Designing a minibinder against cytochrome c

The target is cytochrome c from Hyphomicrobiales, possibly one domain of it: MMKFSALLFGALLVATPVTAQQPNRALILECMACHGDDGIAKDKDVPHLAGQSYDYLLRQMRNFQSGKRPHKEMKVMSRLMDDSEMQEIADYYSRLPRDPKS

The starting design is a 94-residue minibinder: SADVDYGDSDEGFLRWLIAYMEEIYAKYVRVGTAPPEVLEEHAEFIADLRELLPEREAAAARGGRELTKEERRARRRSLVRVIMELRRQLARHQ

Modelled complex:
């Protein structure tokens, strides 16, 4: 307002986020406990998530939730997620480098 | 036993996990090779799971009211701790 044109002020007001339910970083920390802080899991029975495609990650979480992909731990975890949380998880991990050193 | 279908709820997962850990404990007792501290740690973990179970059973009996986002988050955090402890216990025995 004071330092901005009326057009910029009006555009900023229109562009406010539509959802207040976007998860904070606490959601990603839940995943990191098993999948690693860089998406590279230490346990051989836990898949790496880093650099997997957004669509693949989202589909797999939905498949765990429905039981189409069987896994007891991921089924119970995914049944406690809503779709917006699954989308945030997929967005976060899909942006990580698949090999953090190269 | 671990073969029983306990359903998809987090209460069902805890029941499955208790049954699974009891089968492992019974195997350790039967074979007789597990150190006493390993048996004690397994027994303590089973006891912790059993203490958590009554709240989850009570929630299920209330007719399965849909959880709020915050309630789901708290349950996920509790389950993460349970899962990490399970994996720690299994890693001690390969």
């Amino acid at each position: 307002m004071m330092k901005f044109s009326a057009l910029l002020f009006g555009a900023l007001l229109v562009a406010t986020p539509v959802t207040a339910q976007q998860p904070n970083r606490a959601l990603i920390l839940e995943c990191m406990a098993c999948h690693g802080d860089d998406g590279i899991a230490k346990d051989k029975d836990v898949p790496h998530l880093a650099g997997q495609s957004y669509d693949y990650l989202l589909r797999q979480m939905r498949n765990f939730q429905s039981g189409k992909r069987p896994h007891k731990e991921m089924k119970v975890m995914s049944r406690l997620m809503d779709d917006s949380e699954m989308q945030e998880i997929a967005d976060y991990y899909s942006r990580l480098p698949r090999d953090p050193k190269s | 036993s671990a073969d029983v279908d306990y359903g998809d709820s987090d209460e069902g997962f805890l029941r499955w996990l208790i049954a699974y850990m009891e089968e492992i404990y019974a195997k350790y007792v039967r074979v007789g090779t597990a150190p006493p501290e390993v048996l004690e740690e397994h027994a303590e973990f089973i006891a912790d799971l059993r203490e958590l179970l009554p709240e989850r059973e009570a929630a299920a009996a209330r007719g399965g009211r849909e959880l709020t986002k915050e309630e789901r988050r708290a349950r996920r955090r509790s389950l993460v701790r349970v899962i990490m402890e399970l994996r720690r216990q299994l890693a001690r025995h390969q």

Every structure and outcome here is a model's prediction, and none comes from an experiment.

The binder's third helix lies across the target. Its Leu79, Val80 and Ile83 gather around target Met77, while its Arg72, Arg76 and Arg87 form salt bridges with acidic side chains nearby. From the first helix, Phe13 and Trp16 rest against target Lys72. Each variant is made from the template, meaning the best design so far, and compared with it. Mutations always refer to the binder.

Variant 1 carries F13Y and R76E. Phe13 touches target Lys72, Glu73 and Val76, while Arg76 pairs with target Glu30 and Glu85 and hydrogen-bonds to the Leu80 backbone. Do these mutations weaken binding?

Result: Yes, predicted binding is far weaker, and no reliable pose emerges. A glutamate facing two target glutamates probably turns attraction into repulsion, though F13Y may contribute.

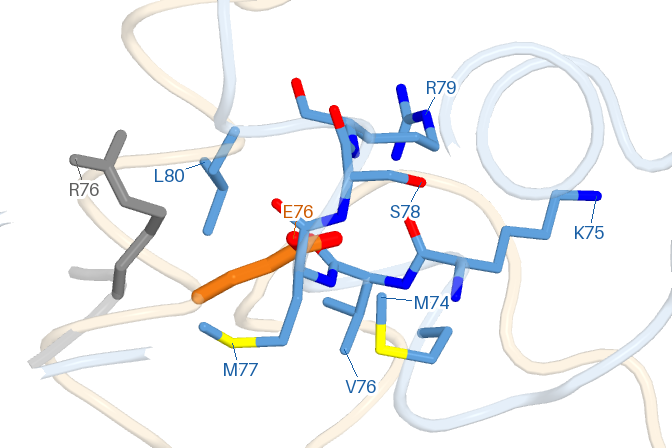
R76E, laid onto the earlier pose near target Met77 and Leu80, with the old side chain gray, the new one orange and target residues blue. Each close-up shows one of several predicted models, with close polar atoms joined by dashes; the description keeps to bonds found in a majority of the models.

Variant 2 combines R77G and R87H. Arg77 lies against target Glu30, and Arg87 bridges to target Asp43 and Glu73. Could you say whether affinity improves?

Result: No, predicted affinity drops sharply. His87 hydrogen-bonds to Glu73 but forms no salt bridge, and Gly77 has no lasting contact. Lost positive charge and a helix loosened by glycine are both plausible causes.

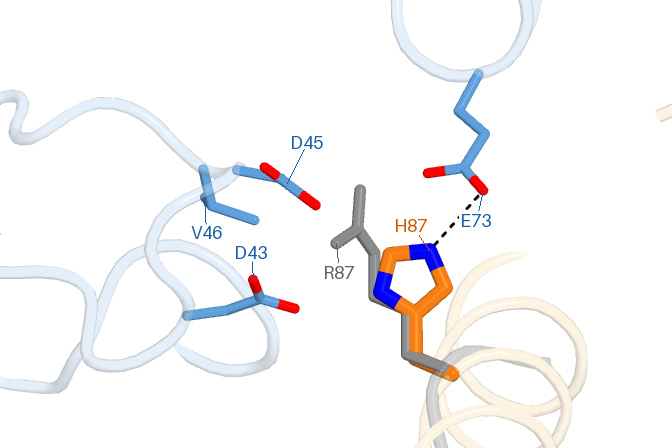
R87H with target Asp43, Asp45, Val46 and Glu73.

Variant 3 makes F13H and R87Y, replacing the ring against target Lys72, Glu73 and Val76 and the arginine paired with Asp43 and Glu73. Does this improve binding?

Result: No, modelled binding is much worse. His13 sits against target Lys75 and Val76, and Tyr87 only grazes the acidic patch. As in variant 2, that patch may miss its positive partner, although neither mutation is tested alone.

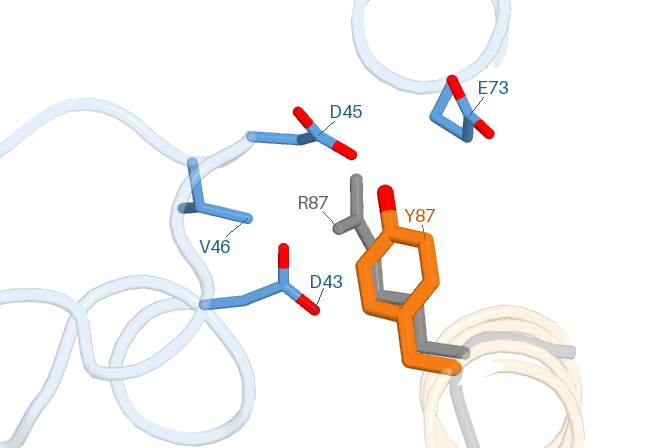
R87Y with target Asp43, Asp45, Val46 and Glu73.

Variant 4 introduces R73F and R77P. Arg73 just brushes target Glu30, and Arg77 rests on it. Is this variant worse at binding than the template?

Result: Yes, it is predicted to be far worse, with no dependable pose. Proline lacks a backbone amide hydrogen and may disrupt the main binding helix. The phenylalanine's share is unknown.

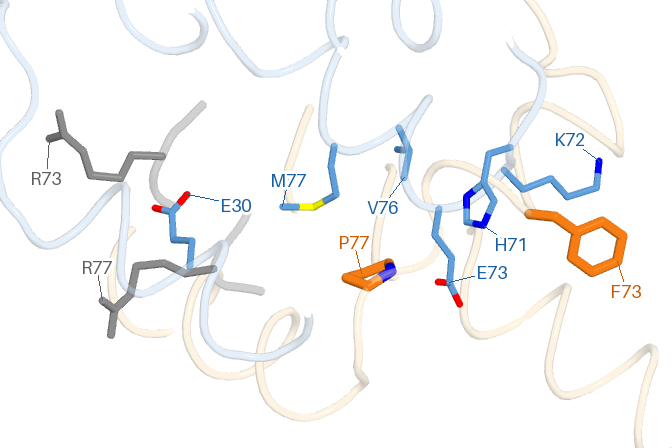
R73F and R77P, laid onto the earlier pose, with target residues including Glu30 and Met77.

Variant 5 has R72K and R75I. Both arginines touch target Leu80, and Arg72 also hydrogen-bonds to its backbone and pairs with Asp82. Do the mutations weaken binding?

Result: No, predicted binding looks about the same, so the template stays. Both new side chains still touch Leu80, but Lys72 gives up the polar bonds and sits near the like charge of target Arg79. New contacts from binder Tyr6 and Phe13 to Arg79 may compensate.

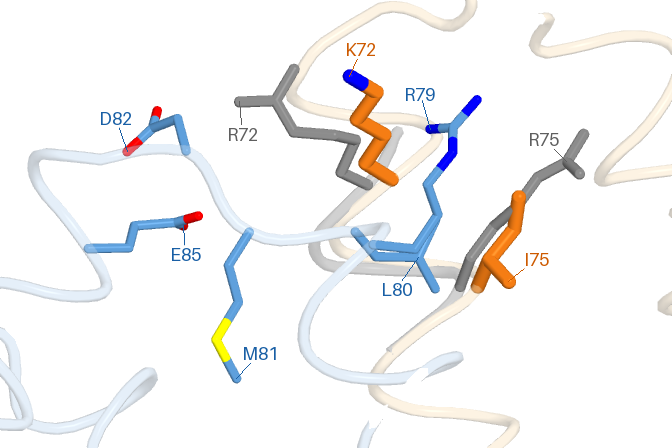
R72K and R75I with target Arg79, Leu80 and Asp82.

Variant 6 brings D10I and K69F. Asp10 hardly reaches target Val76, while Lys69 pairs with target Asp82 and touches Glu85. Would you expect affinity to improve?

Result: No, computed affinity falls steeply and the pose becomes uncertain. Both mutations replace charges with hydrophobic groups, and phenylalanine seems a poor partner for that acidic edge.

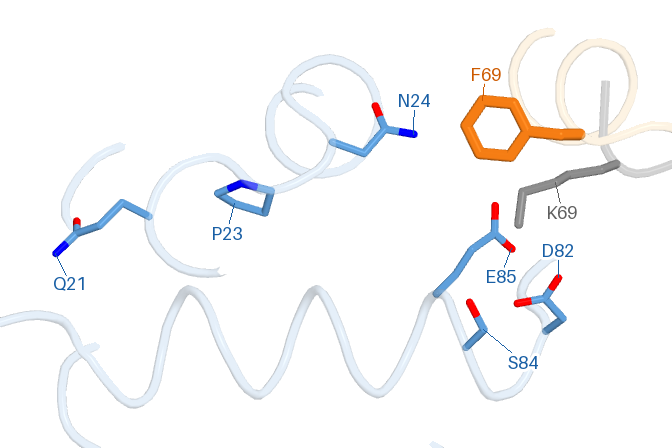
K69F with target Asp82, Ser84 and Glu85.

Variant 7 makes R76M and L86I. Arg76 bridges target Glu30 and Glu85 while lying over Met77 and Leu80, and Leu86 grazes target Glu73. Does this improve binding?

Result: No, predicted binding is far worse, with no convincing pose. Methionine offers length but neither charge nor a side-chain hydrogen-bond donor. Together with variant 1, this suggests that position 76 needs arginine's polar end, though both variants carry a second mutation.

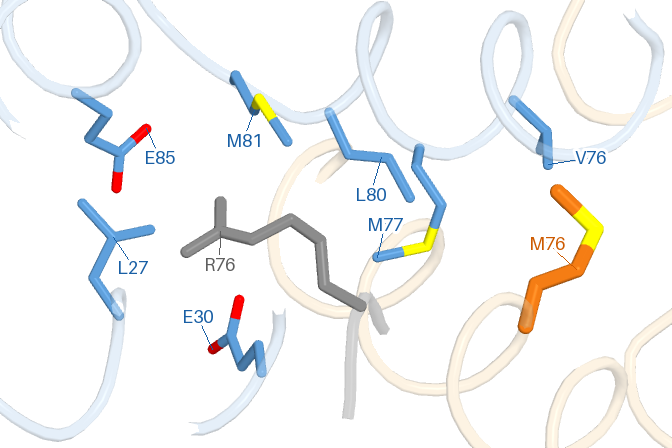
R76M, laid onto the earlier pose, with target Glu30, Met77, Leu80 and Glu85.

Variant 8 pairs R72E with R77K. Arg72 engages target Leu80 and Asp82, and Arg77 meets target Glu30. Is it a worse binder than the template?

Result: Yes, much worse in the prediction, and no pose can be trusted. Lysine at position 72 is tolerated in variant 5, so a negative charge near Asp82 is a likely culprit, though R77K could also matter.

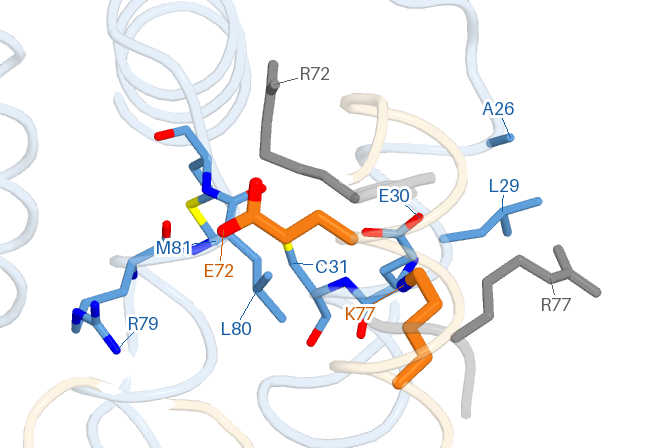
R72E and R77K, laid onto the earlier pose, with target Glu30, Arg79 and Leu80.

Variant 9 carries I24T in the first helix and R81A in the third. Neither original residue keeps a contact with the target. Do the mutations weaken binding?

Result: No, they strengthen predicted binding, and this variant becomes the template. The pose shifts, with Ala81 lightly touching target Leu7 and Thr24 still making no steady contact. Binder Trp16 gains target Val76, and binder Asp8 pairs with Arg79. Removing a long, charged side chain may let the target's hydrophobic N-terminal helix approach, but the mutations cannot be credited separately.

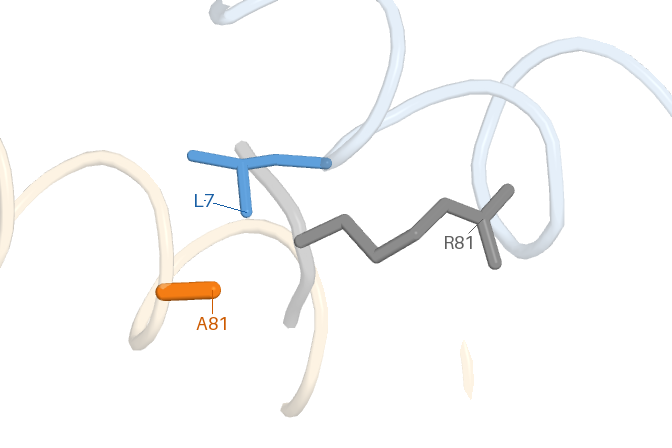
R81A near target Leu7, with the old binder laid onto the new pose.

Variant 10 adds E71L and S78K. In the new template, Glu71 touches target Ala15, and Ser78 sits against target Ala11 and Leu12. Can you tell whether affinity improves?

Result: No, expected affinity drops a long way. Neither new residue holds a contact, the pose moves, and binder Tyr20 loses its hydrogen bond to target Glu73. Lysine's charge probably suits the nonpolar Ala11 and Leu12 badly.

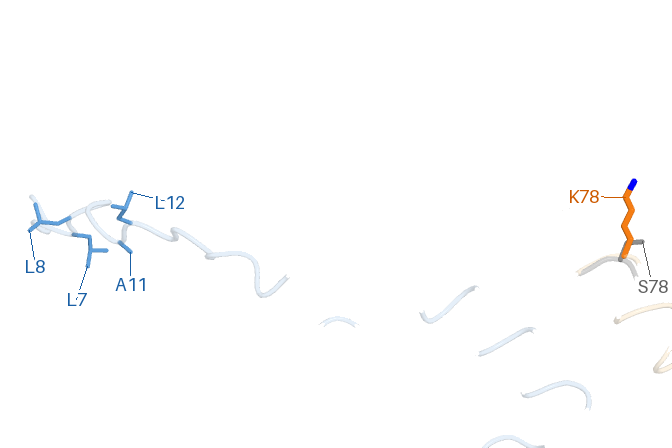
S78K with target Leu7, Leu8, Ala11 and Leu12.

Variant 11 makes S78I and A91R. Ser78 faces target Ala11 and Leu12, while Ala91 has no regular partner. Does this improve binding?

Result: Yes, predicted binding improves, and both mutations join the template. Ile78 keeps both contacts, Arg91 just reaches target Asp43, and binder Arg87 gains a salt bridge to Asp45. A hydrophobic side chain on a hydrophobic helix and extra positive charge near the aspartates could each help.

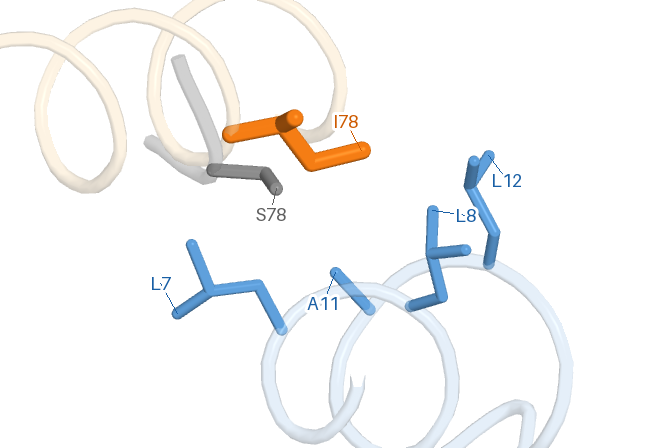
S78I with target Leu7, Leu8, Ala11 and Leu12.

Variant 12 introduces Y20L and R88Y. Tyr20 lies on target Lys72 and Glu73 and hydrogen-bonds to the latter, while Arg88 touches target Met1. Is this variant worse at binding?

Result: Yes, it is computed to be far worse. Neither replacement stays in touch with the target. Leucine lacks tyrosine's reach and hydroxyl group, which may account for part of the loss.

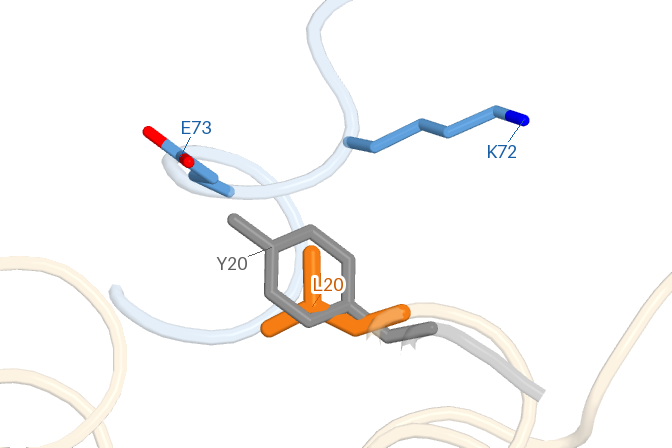
Y20L with target Lys72 and Glu73.

Variant 13 combines L67M, in a loop, with R75I. Leu67 skims target Leu80, and Arg75 rests against it. Do the mutations weaken binding?

Result: Yes, predicted binding weakens greatly. The local contacts persist, but the pose shifts, separating binder Tyr20 from target Glu73 and binder Met21 from target Phe4. R75I also appears in the neutral variant 5, so L67M or the changed template may matter. The local contacts do not explain the drop.

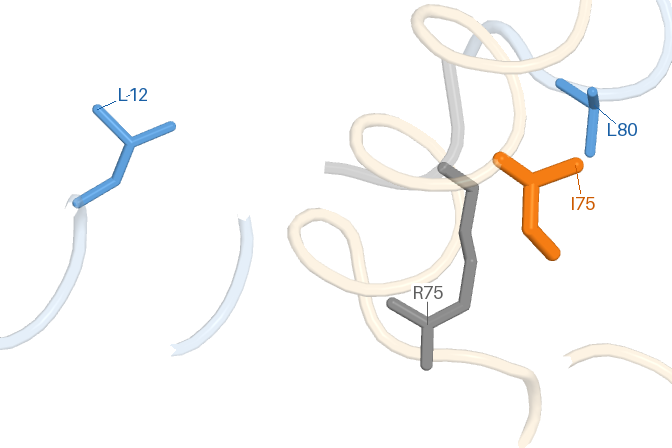
R75I with target Leu12 and Leu80.

Variant 14 has E23R and F45M. Glu23 lies just within reach of target Lys72, and Phe45, in the second helix, covers target Phe4 and Leu8. Would you say affinity improves?

Result: No, modelled affinity falls sharply. Arg23 puts a positive charge beside Lys72. Met45 keeps both partners, but binder Met21, Asp48 and Ala81 lose contacts with the same target helix. Repulsion and loss of the aromatic ring may both count.

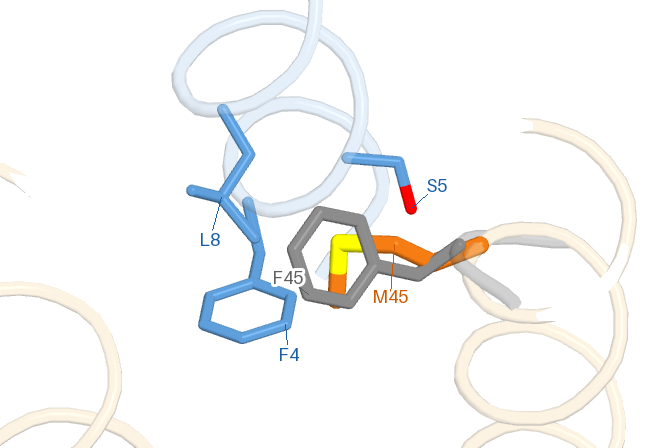
F45M with target Phe4, Ser5 and Leu8.

Variant 15 makes L79Y and R92M. Leu79 nestles against target Val76 and Met77, and Arg92 grazes target Met1. Does this improve binding?

Result: No, predicted binding is much worse. Tyr79 trades Met77 for Leu80, Met92 has no steady partner, and the pose shifts, taking binder Tyr20 off target Lys72 and Glu73. Tyrosine may be too bulky for this central position.

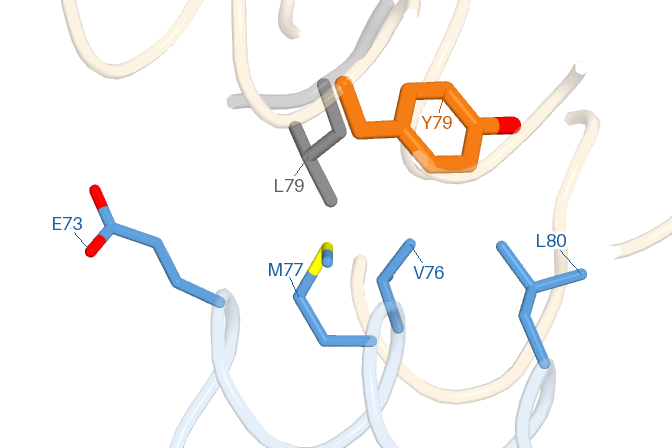
L79Y with target Glu73, Val76, Met77 and Leu80.

Variant 16 carries V82Q and M84L. Val82 lightly touches target Phe4 and Leu7, while Met84 lies on target Ala33 and Cys34. Is it worse at binding than the template?

Result: Yes, far worse by prediction. Gln82 loses contact and Leu84 retains only Ala33. As the pose moves, binder Met21, Glu41 and His42 all leave target Phe4. Polar glutamine may upset that hydrophobic site, and leucine may lack methionine's reach.

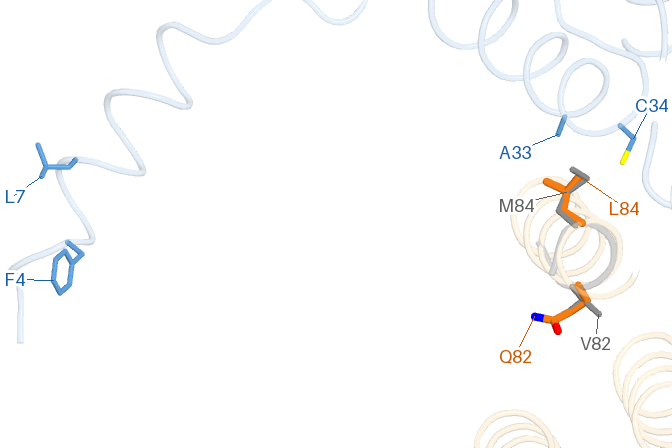
M84L and V82Q with target Phe4, Leu7, Ala33 and Cys34.

Variant 17 introduces E44R and R73A. Glu44 has no lasting target contact, and Arg73 only brushes target Pro23, Glu30 and Glu85. Do the mutations weaken binding?

Result: No, they strengthen predicted binding, and both are kept. Arg44 grazes target Ser5, Ala73 grazes Glu30, and binder Lys69 loses its salt bridge to Asp82. These contacts offer no clear explanation for the gain.

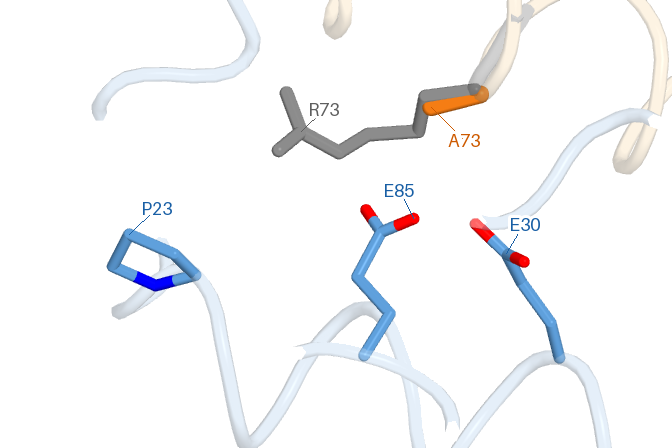
R73A with target Pro23, Glu30 and Glu85.

Variant 17 is the best design overall, carrying I24T, E44R, R73A, S78I, R81A and A91R. It is predicted to bind far better than the starting design, and its interface is modelled with confidence.

Its sequence is: SADVDYGDSDEGFLRWLIAYMEETYAKYVRVGTAPPEVLEEHARFIADLRELLPEREAAAARGGRELTKEERAARRRILVAVIMELRRQLRRHQ

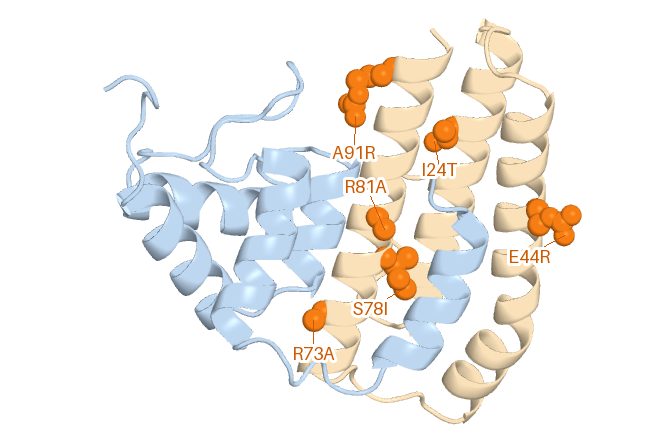
The whole final complex, with the target pale blue, the binder pale orange and side chains that differ from the start as orange spheres.

What does this target want from a binder? Because the mutations come in pairs, the lessons for single positions are inferences. The predictions favor a hydrophobic center flanked by positive charges. Binder Leu79 and Val80 cover target Met77, Phe13 and Trp16 meet Val76, and Met84 reaches Ala33 and Cys34. Around them, Arg76 pairs with target Glu30 and Glu85, Arg77 with Glu30, Arg72 with Asp82, and Arg87 and Arg91 with the Asp43 patch. Position 72 appears to tolerate lysine.

Near target Lys72 and Glu73, the predictions favor tyrosine at binder position 20 and an acidic residue at 23. Against the target's N-terminal helix, they favor nonpolar side chains: Met21 and Phe45 on Phe4, Ile78 on Ala11, and the small Ala81 beside Leu7.

They disfavor acidic residues at binder positions 72 and 76, neutral replacements for Arg76 or Arg87, glycine or proline at 77, a bulky ring at 79, and lysine at 78 or glutamine at 82, where the binder faces hydrophobic target surface.